Researcher: The binder covers a long helix and neighbouring strands of a DUF4124 domain-containing protein from Parashewanella.

The target is: MARFVVTLLMLLLCPLAHTNSFLKCTLGEKVVYTQTTCPNGYKRQQINYQSGIINEIDLDKESSKEDPLKVLLKKGTVSRGKLLKLIRSEIIRLKREISFNKVVKNGELQEIERNRYWQDIPANNPKYLEKIKQIHQHFDSLNAINQAKIKALSKHYLQIDEDAKG

The starting minibinder is: DDEAEKIFDRALSLIQSLQRKNPGVSPSALKKILAILNQVFDEFDADDDDDGPSIIVIIEVNGKPIFIIINNLDDIINLIEIISKSLSS

Structure prediction before any mutation:
Amino acid sequence: MARFVVTLLMLLLCPLAHTNSFLKCTLGEKVVYTQTTCPNGYKRQQINYQSGIINEIDLDKESSKEDPLKVLLKKGTVSRGKLLKLIRSEIIRLKREISFNKVVKNGELQEIERNRYWQDIPANNPKYLEKIKQIHQHFDSLNAINQAKIKALSKHYLQIDEDAKG
Amino acid sequence: DDEAEKIFDRALSLIQSLQRKNPGVSPSALKKILAILNQVFDEFDADDDDDGPSIIVIIEVNGKPIFIIINNLDDIINLIEIISKSLSS
Repeated sequence: MARFVVTLLMLLLCPLAHTNSFLKCTLGEKVVYTQTTCPNGYKRQQINYQSGIINEIDLDKESSKEDPLKVLLKKGTVSRGKLLKLIRSEIIRLKREISFNKVVKNGELQEIERNRYWQDIPANNPKYLEKIKQIHQHFDSLNAINQAKIKALSKHYLQIDEDAKG
Repeated sequence: DDEAEKIFDRALSLIQSLQRKNPGVSPSALKKILAILNQVFDEFDADDDDDGPSIIVIIEVNGKPIFIIINNLDDIINLIEIISKSLSS
């Protein structure tokens, strides 16, 4: 009897599995971001932020080597004017991701250092240094990919604009 | 476009200051804050209307509920300031 009650209480205390996401609720032009439930009639989307900003922004499959202009064109047929606007908007979005990823990187470095300090681990510990190296390699790679996408989009923008002038 | 860039620069400066003033904030909490900000900026980027999007944010940061209505880019600054107060208390 007591074991069943304890087991049931443990099941009731398991709300912690969802700390890495929130909901985006949409109805027309109205948007609600919430951690509980969407209002009636709203379309529901889950935003996951555990892996980093890029992985939390609906990147189902991302090829680091794919031409970003080709990705934009897969979204549909567009006029040249709309294409130039989409390219500019994507460049702005990529610049935001670069900036936000730097903040996340700094936060992860600070957490690893606090954990080392609290555990009384010396700063030259090989496992600590390897974790620092992995954080740098991960975020430097993300930055390089996004910078390359910005460079490619900027080149495409200039080419499309120059072709219009003939 | 110049206004959006100015607001982003201010937002980034405030986020960096928030991070300095609150060194104990977890990377997970920081990622939640930044993910919400990125979503809000994306909504203003995608909106072609002069009126802009109507956004409501109802989240918990550091155990404290936050409720804010965002009708314009300047309201993003108000969101960051409310989050900063929640982390300080």

Modeller: Its helices lie against that surface, and its first strand pairs with a target strand. Every structure, gain, loss and tie here is a computational estimate, not a measurement. Each trial makes swaps in the template, the best binder so far.

Researcher: What do K31I and D42E do in the second helix?

Modeller: They rank worse. Binder Ile31 still meets target Tyr49 and Val104, but loses lysine's salt bridge to target Glu108 and hydrogen bond to the target's Gln50 backbone. Binder Glu42 loses the bridge to target Arg96. Either polar loss could matter.

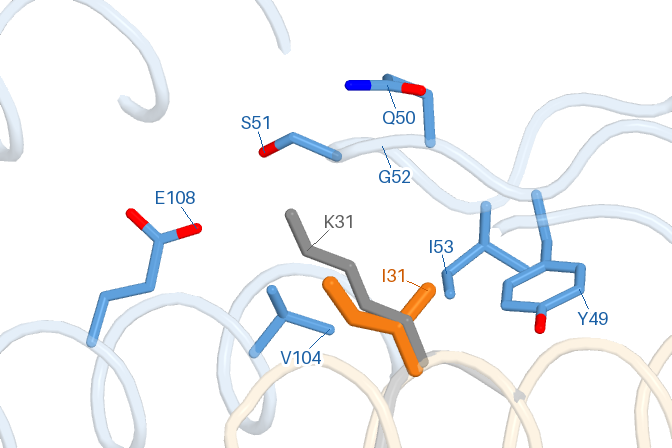
K31I near target Tyr49, Val104 and Glu108, with the old side chain gray, the new orange and target residues blue. These views use one predicted model apiece and draw its polar contacts as dashes; a bond that most other predictions lack is treated as absent in the text.

Researcher: And F8H with P27A?

Modeller: The ranking holds about level. Binder His8 trades phenylalanine's packing against target Ser99 and Phe100 for contact with target Ile92 and a hydrogen bond to target Arg96. Binder Ala27 adds a backbone hydrogen bond to target Glu111. The template stays.

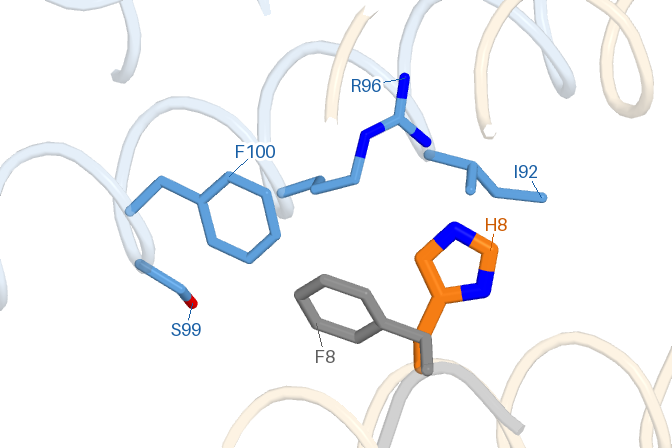
F8H beside target Ile92, Arg96, Ser99 and Phe100.

Researcher: What about S28T, D49S and E60P?

Modeller: A predicted loss. Binder Thr28 remains peripheral, and binder Ser49 leaves target Glu29. Binder Pro60 loses a backbone hydrogen bond to target Gln35, a plausible cost since proline lacks an amide hydrogen.

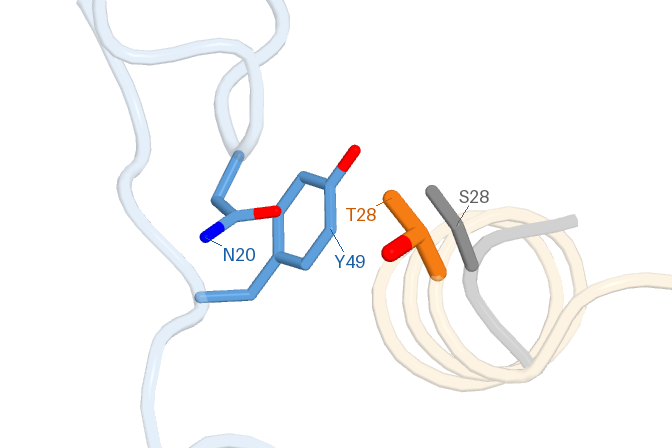
S28T near target Asn20 and Tyr49.

Researcher: I36V and D42N?

Modeller: Essentially a tie, so neither is kept. The smaller binder Val36 still reaches target Phe22. Neutral binder Asn42 gives up the salt bridge to target Arg96 and rests against target Arg93, suggesting that bridge is dispensable.

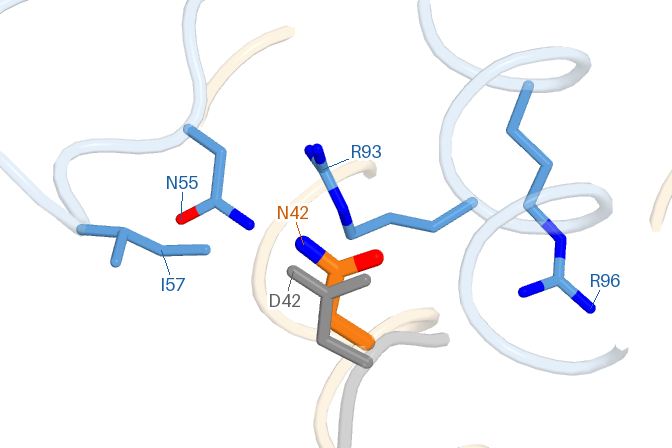
D42N near target Arg93 and Arg96.

Researcher: How do Q16D and I59H fare?

Modeller: They are predicted to bind worse. Binder Asp16 loses a glancing contact with target Val103. In the binder's strand, His59 no longer lies against target Gln35, and neighbouring Glu60 loses its hydrogen bond there, perhaps loosening the strand's end.

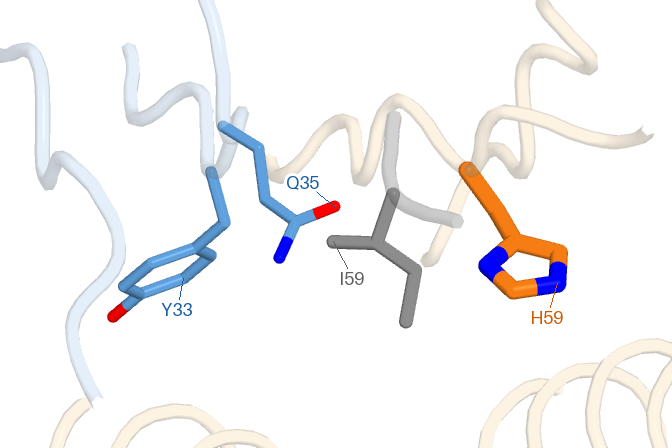
I59H near target Tyr33 and Gln35.

Researcher: What happens with G24D, P27A and D45E?

Modeller: This trial ranks better and becomes the template. The binder's backbone gains hydrogen bonds from Ala27 to target Glu111 and from Val25 to target Arg114, which binder Asp24 only brushes. Binder Glu45 retains the bridge to target Arg96. Replacing proline frees a backbone amide, but P27A also appeared in a tie, so it cannot take sole credit.

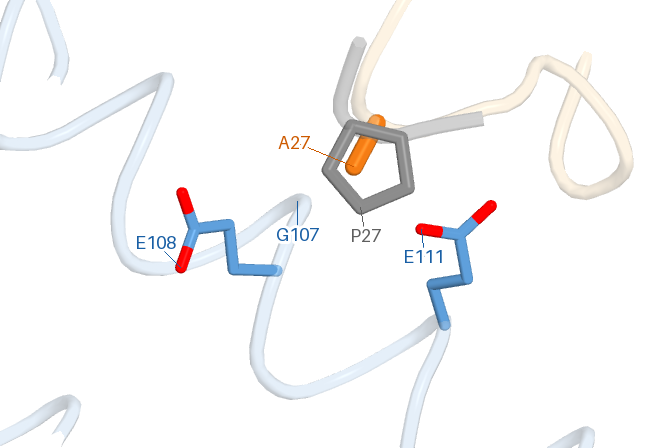
P27A beside target Gly107, Glu108 and Glu111.

Researcher: On that template, P23E, D49N and I56W?

Modeller: A large predicted loss. Binder Glu23 keeps the backbone bond to target Arg114, binder Trp56 preserves pairing with target Val31 and Tyr33, and binder Asn49 replaces a like-charge encounter with a hydrogen bond to target Glu29. These contacts don't explain the drop.

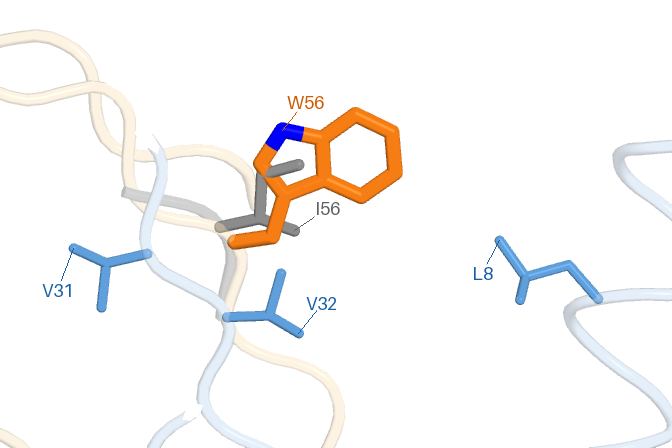
I56W near target Leu8, Val31 and Val32.

Researcher: F41Q together with D49S?

Modeller: The pair ranks far worse. Binder Ser49 again has no lasting partner. Binder Gln41 still touches target Arg96, but binder Phe8 loses target Arg96, Ser99 and Phe100. The ring of binder Phe41 may support that neighbouring packing.

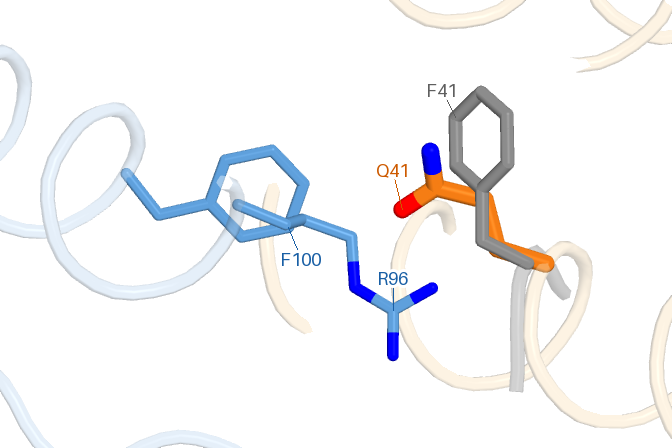
F41Q beside target Arg96 and Phe100.

Researcher: What about K32E and I58V?

Modeller: Predicted binding is worse. Binder Glu32 gains a hydrogen bond to target Gln35, and the backbone of binder Val58 bonds to target Thr34. However, binder Lys31 loses its bond to target Gln50, which may offset those additions.

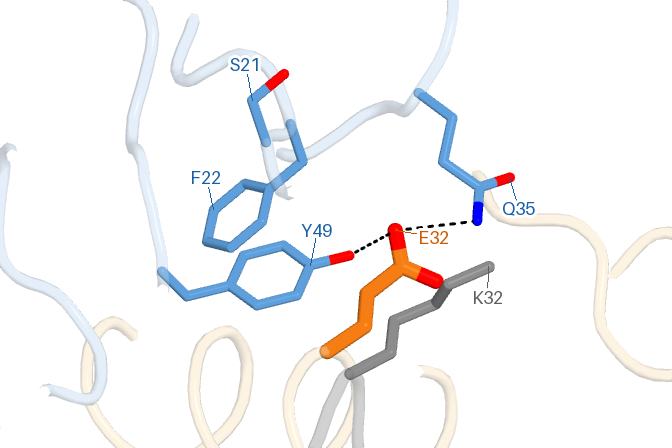
K32E near target Phe22, Gln35 and Tyr49.

Researcher: And K32D, A35R and I55A?

Modeller: They rank far worse, and the binder's placement is too uncertain to read contacts. In the template, binder Lys32 meets target Tyr49, binder Ala35 nestles against target Phe22 and Tyr49, and binder Ile55 covers target Tyr33. Arginine might crowd this aromatic patch, while alanine in the strand would remove hydrophobic cover.

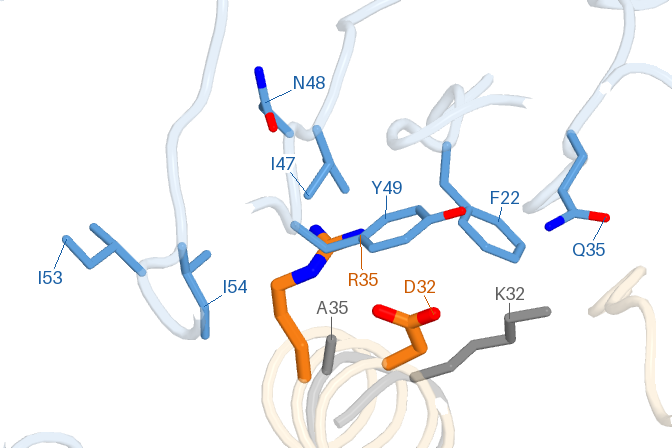
A35R and K32D near target Phe22, Gln35 and Tyr49.

Researcher: How about L12V, K32W and F41L?

Modeller: The predicted loss is large. Binder Trp32 keeps contact with target Tyr49, but binder Val12 no longer reaches target Ser99 and Phe100, and binder Leu41 only grazes target Arg96. The smaller side chains probably leave the target helix poorly packed, despite new salt bridges elsewhere.

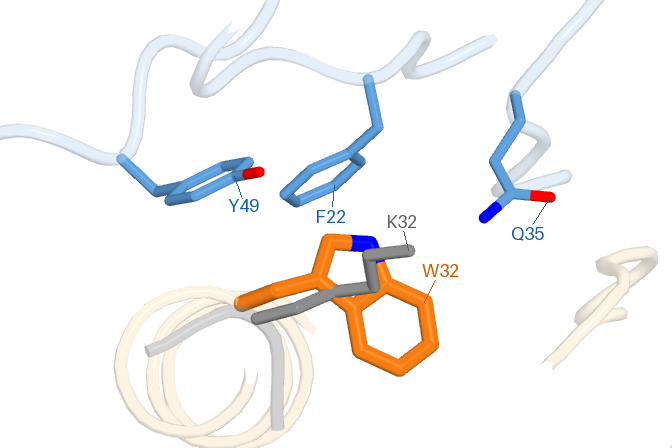
K32W near target Phe22, Gln35 and Tyr49.

Researcher: K32F, I58D and E60T?

Modeller: Little changes in rank, and the template stands. Binder Phe32 spreads across target Phe22, Gln35 and Tyr49. Binder Asp58 and Thr60 retain backbone bonds to target Tyr33 and Gln35 respectively, which may explain why different side chains are tolerated.

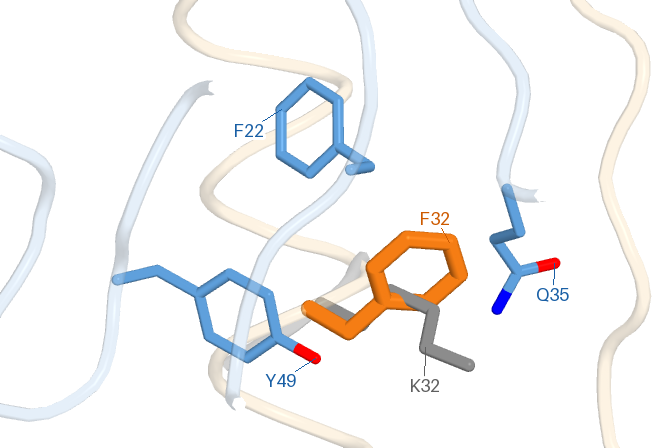
K32F near target Phe22, Gln35 and Tyr49.

Researcher: What do Q19D, E43G and V57R give?

Modeller: Far worse predicted binding, with no reliable arrangement of the complex. Glycine cannot reproduce binder Glu43's salt bridge to target Lys24 or its packing against target Val31, and may weaken the helix. The other swaps put charges where target contact was faint. The cause remains uncertain.

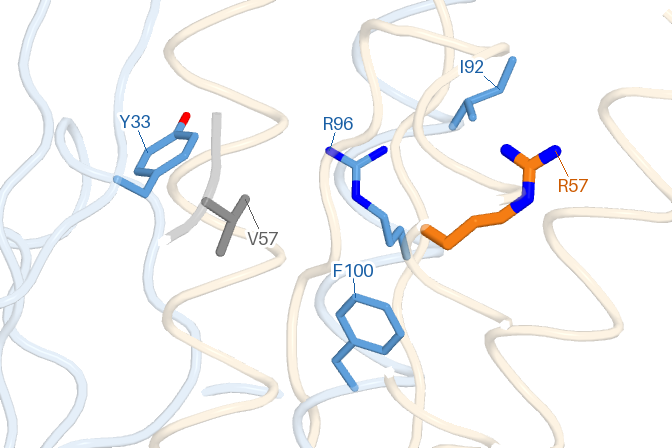
V57R laid onto the template's pose, near target Tyr33, Ile92, Arg96 and Phe100.

Researcher: And F8L, A35L and F41V?

Modeller: That combination ranks far worse. Binder Leu8 loses target Ser99 and Phe100, while binder Val41 still meets target Arg96. Binder Leu35 reaches further, to target Asn48 and Ile54, yet binder Leu30 loses target Val103. Removing rings while adding bulk elsewhere may unseat the second helix.

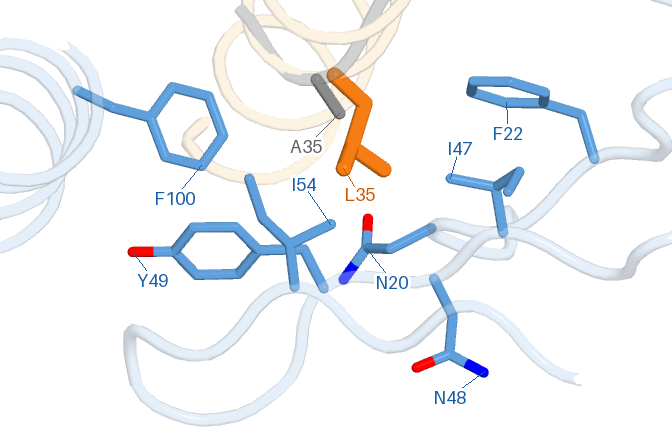
A35L near target Phe22, Asn48, Tyr49 and Ile54.

Researcher: What about D1L, F41Q and E45Q?

Modeller: A large predicted loss. Binder Leu1 gains packing against target Arg88 and Ile92, and binder Gln41 stays against target Arg96, but neutral binder Gln45 forfeits the salt bridge there. Every trial replacing binder Phe41 falls steeply, suggesting its ring matters, though none changes it alone.

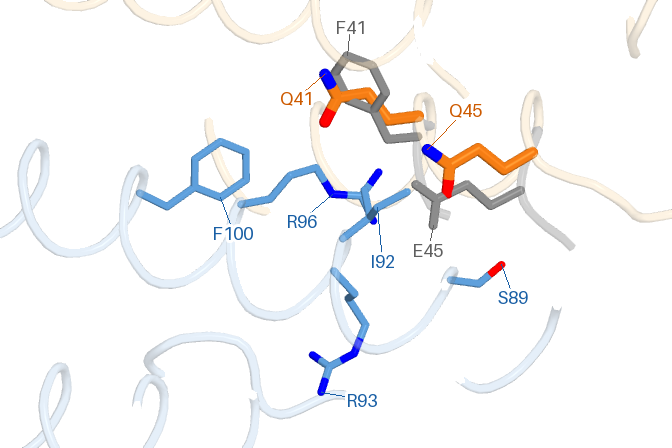
E45Q and F41Q near target Ile92, Arg96 and Phe100.

Researcher: How do Q19I and V25I fare?

Modeller: A predicted gain, and both join the template. Binder Ile19, in the first helix, only skims target Val103. In the binder's loop, Ile25 keeps its backbone bond to target Arg114, and binder Asp24 now forms a salt bridge with that arginine. The swaps may help position the loop, but their effects cannot be separated.

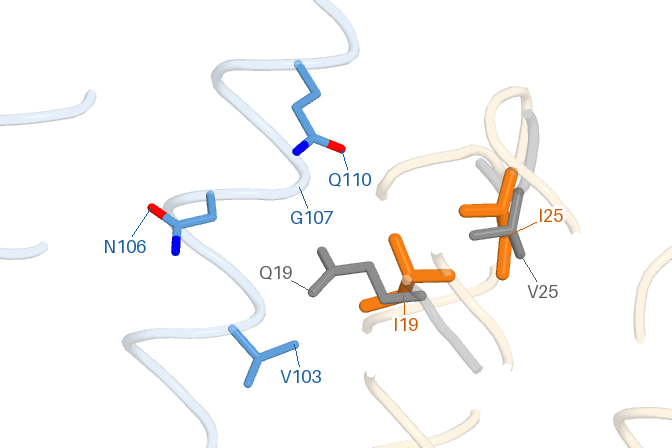
Q19I and V25I near target Val103, Asn106, Gly107 and Gln110.

Researcher: Which design is best overall?

Modeller: The one carrying Q19I, G24D, V25I, P27A and D45E. It ranks far better than the start, with a confidently predicted interface.

Its sequence is: DDEAEKIFDRALSLIQSLIRKNPDISASALKKILAILNQVFDEFEADDDDDGPSIIVIIEVNGKPIFIIINNLDDIINLIEIISKSLSS

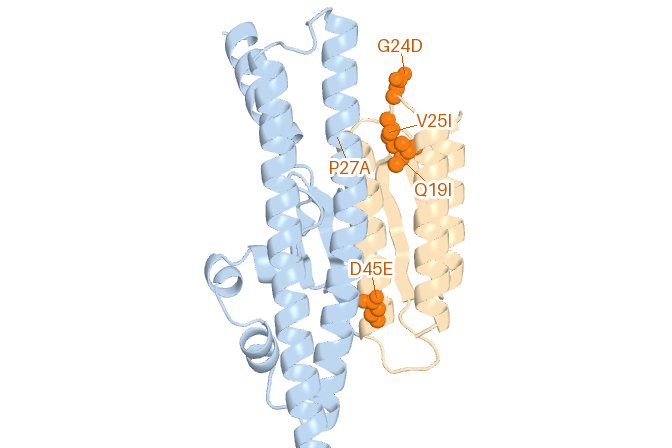
The final complex, with the target pale blue, the binder pale orange and side chains that differ from the start as orange spheres.

Researcher: What does this target want from a binder?

Modeller: Since the swaps come in groups, individual preferences are inferences. The predictions favor hydrophobic cover around target Arg96, Phe100 and Val103, supplied by binder Phe41, Phe8 and nearby leucines, though histidine is tolerated at binder position 8. They favor a small binder Ala35 against target Phe22 and Tyr49, and hydrophobic binder Ile55 and Ile59 along a strand paired with target Val31 and Tyr33.

Around that core, they favor complementary charges: binder Lys31, Glu43, Glu45 and Asp24 facing target Glu108, Lys24, Arg96 and Arg114 respectively, with binder Ala27 offering its backbone to target Glu111. In the binder, they argue against removing the ring at position 41, enlarging position 35 or putting proline in the pairing strand.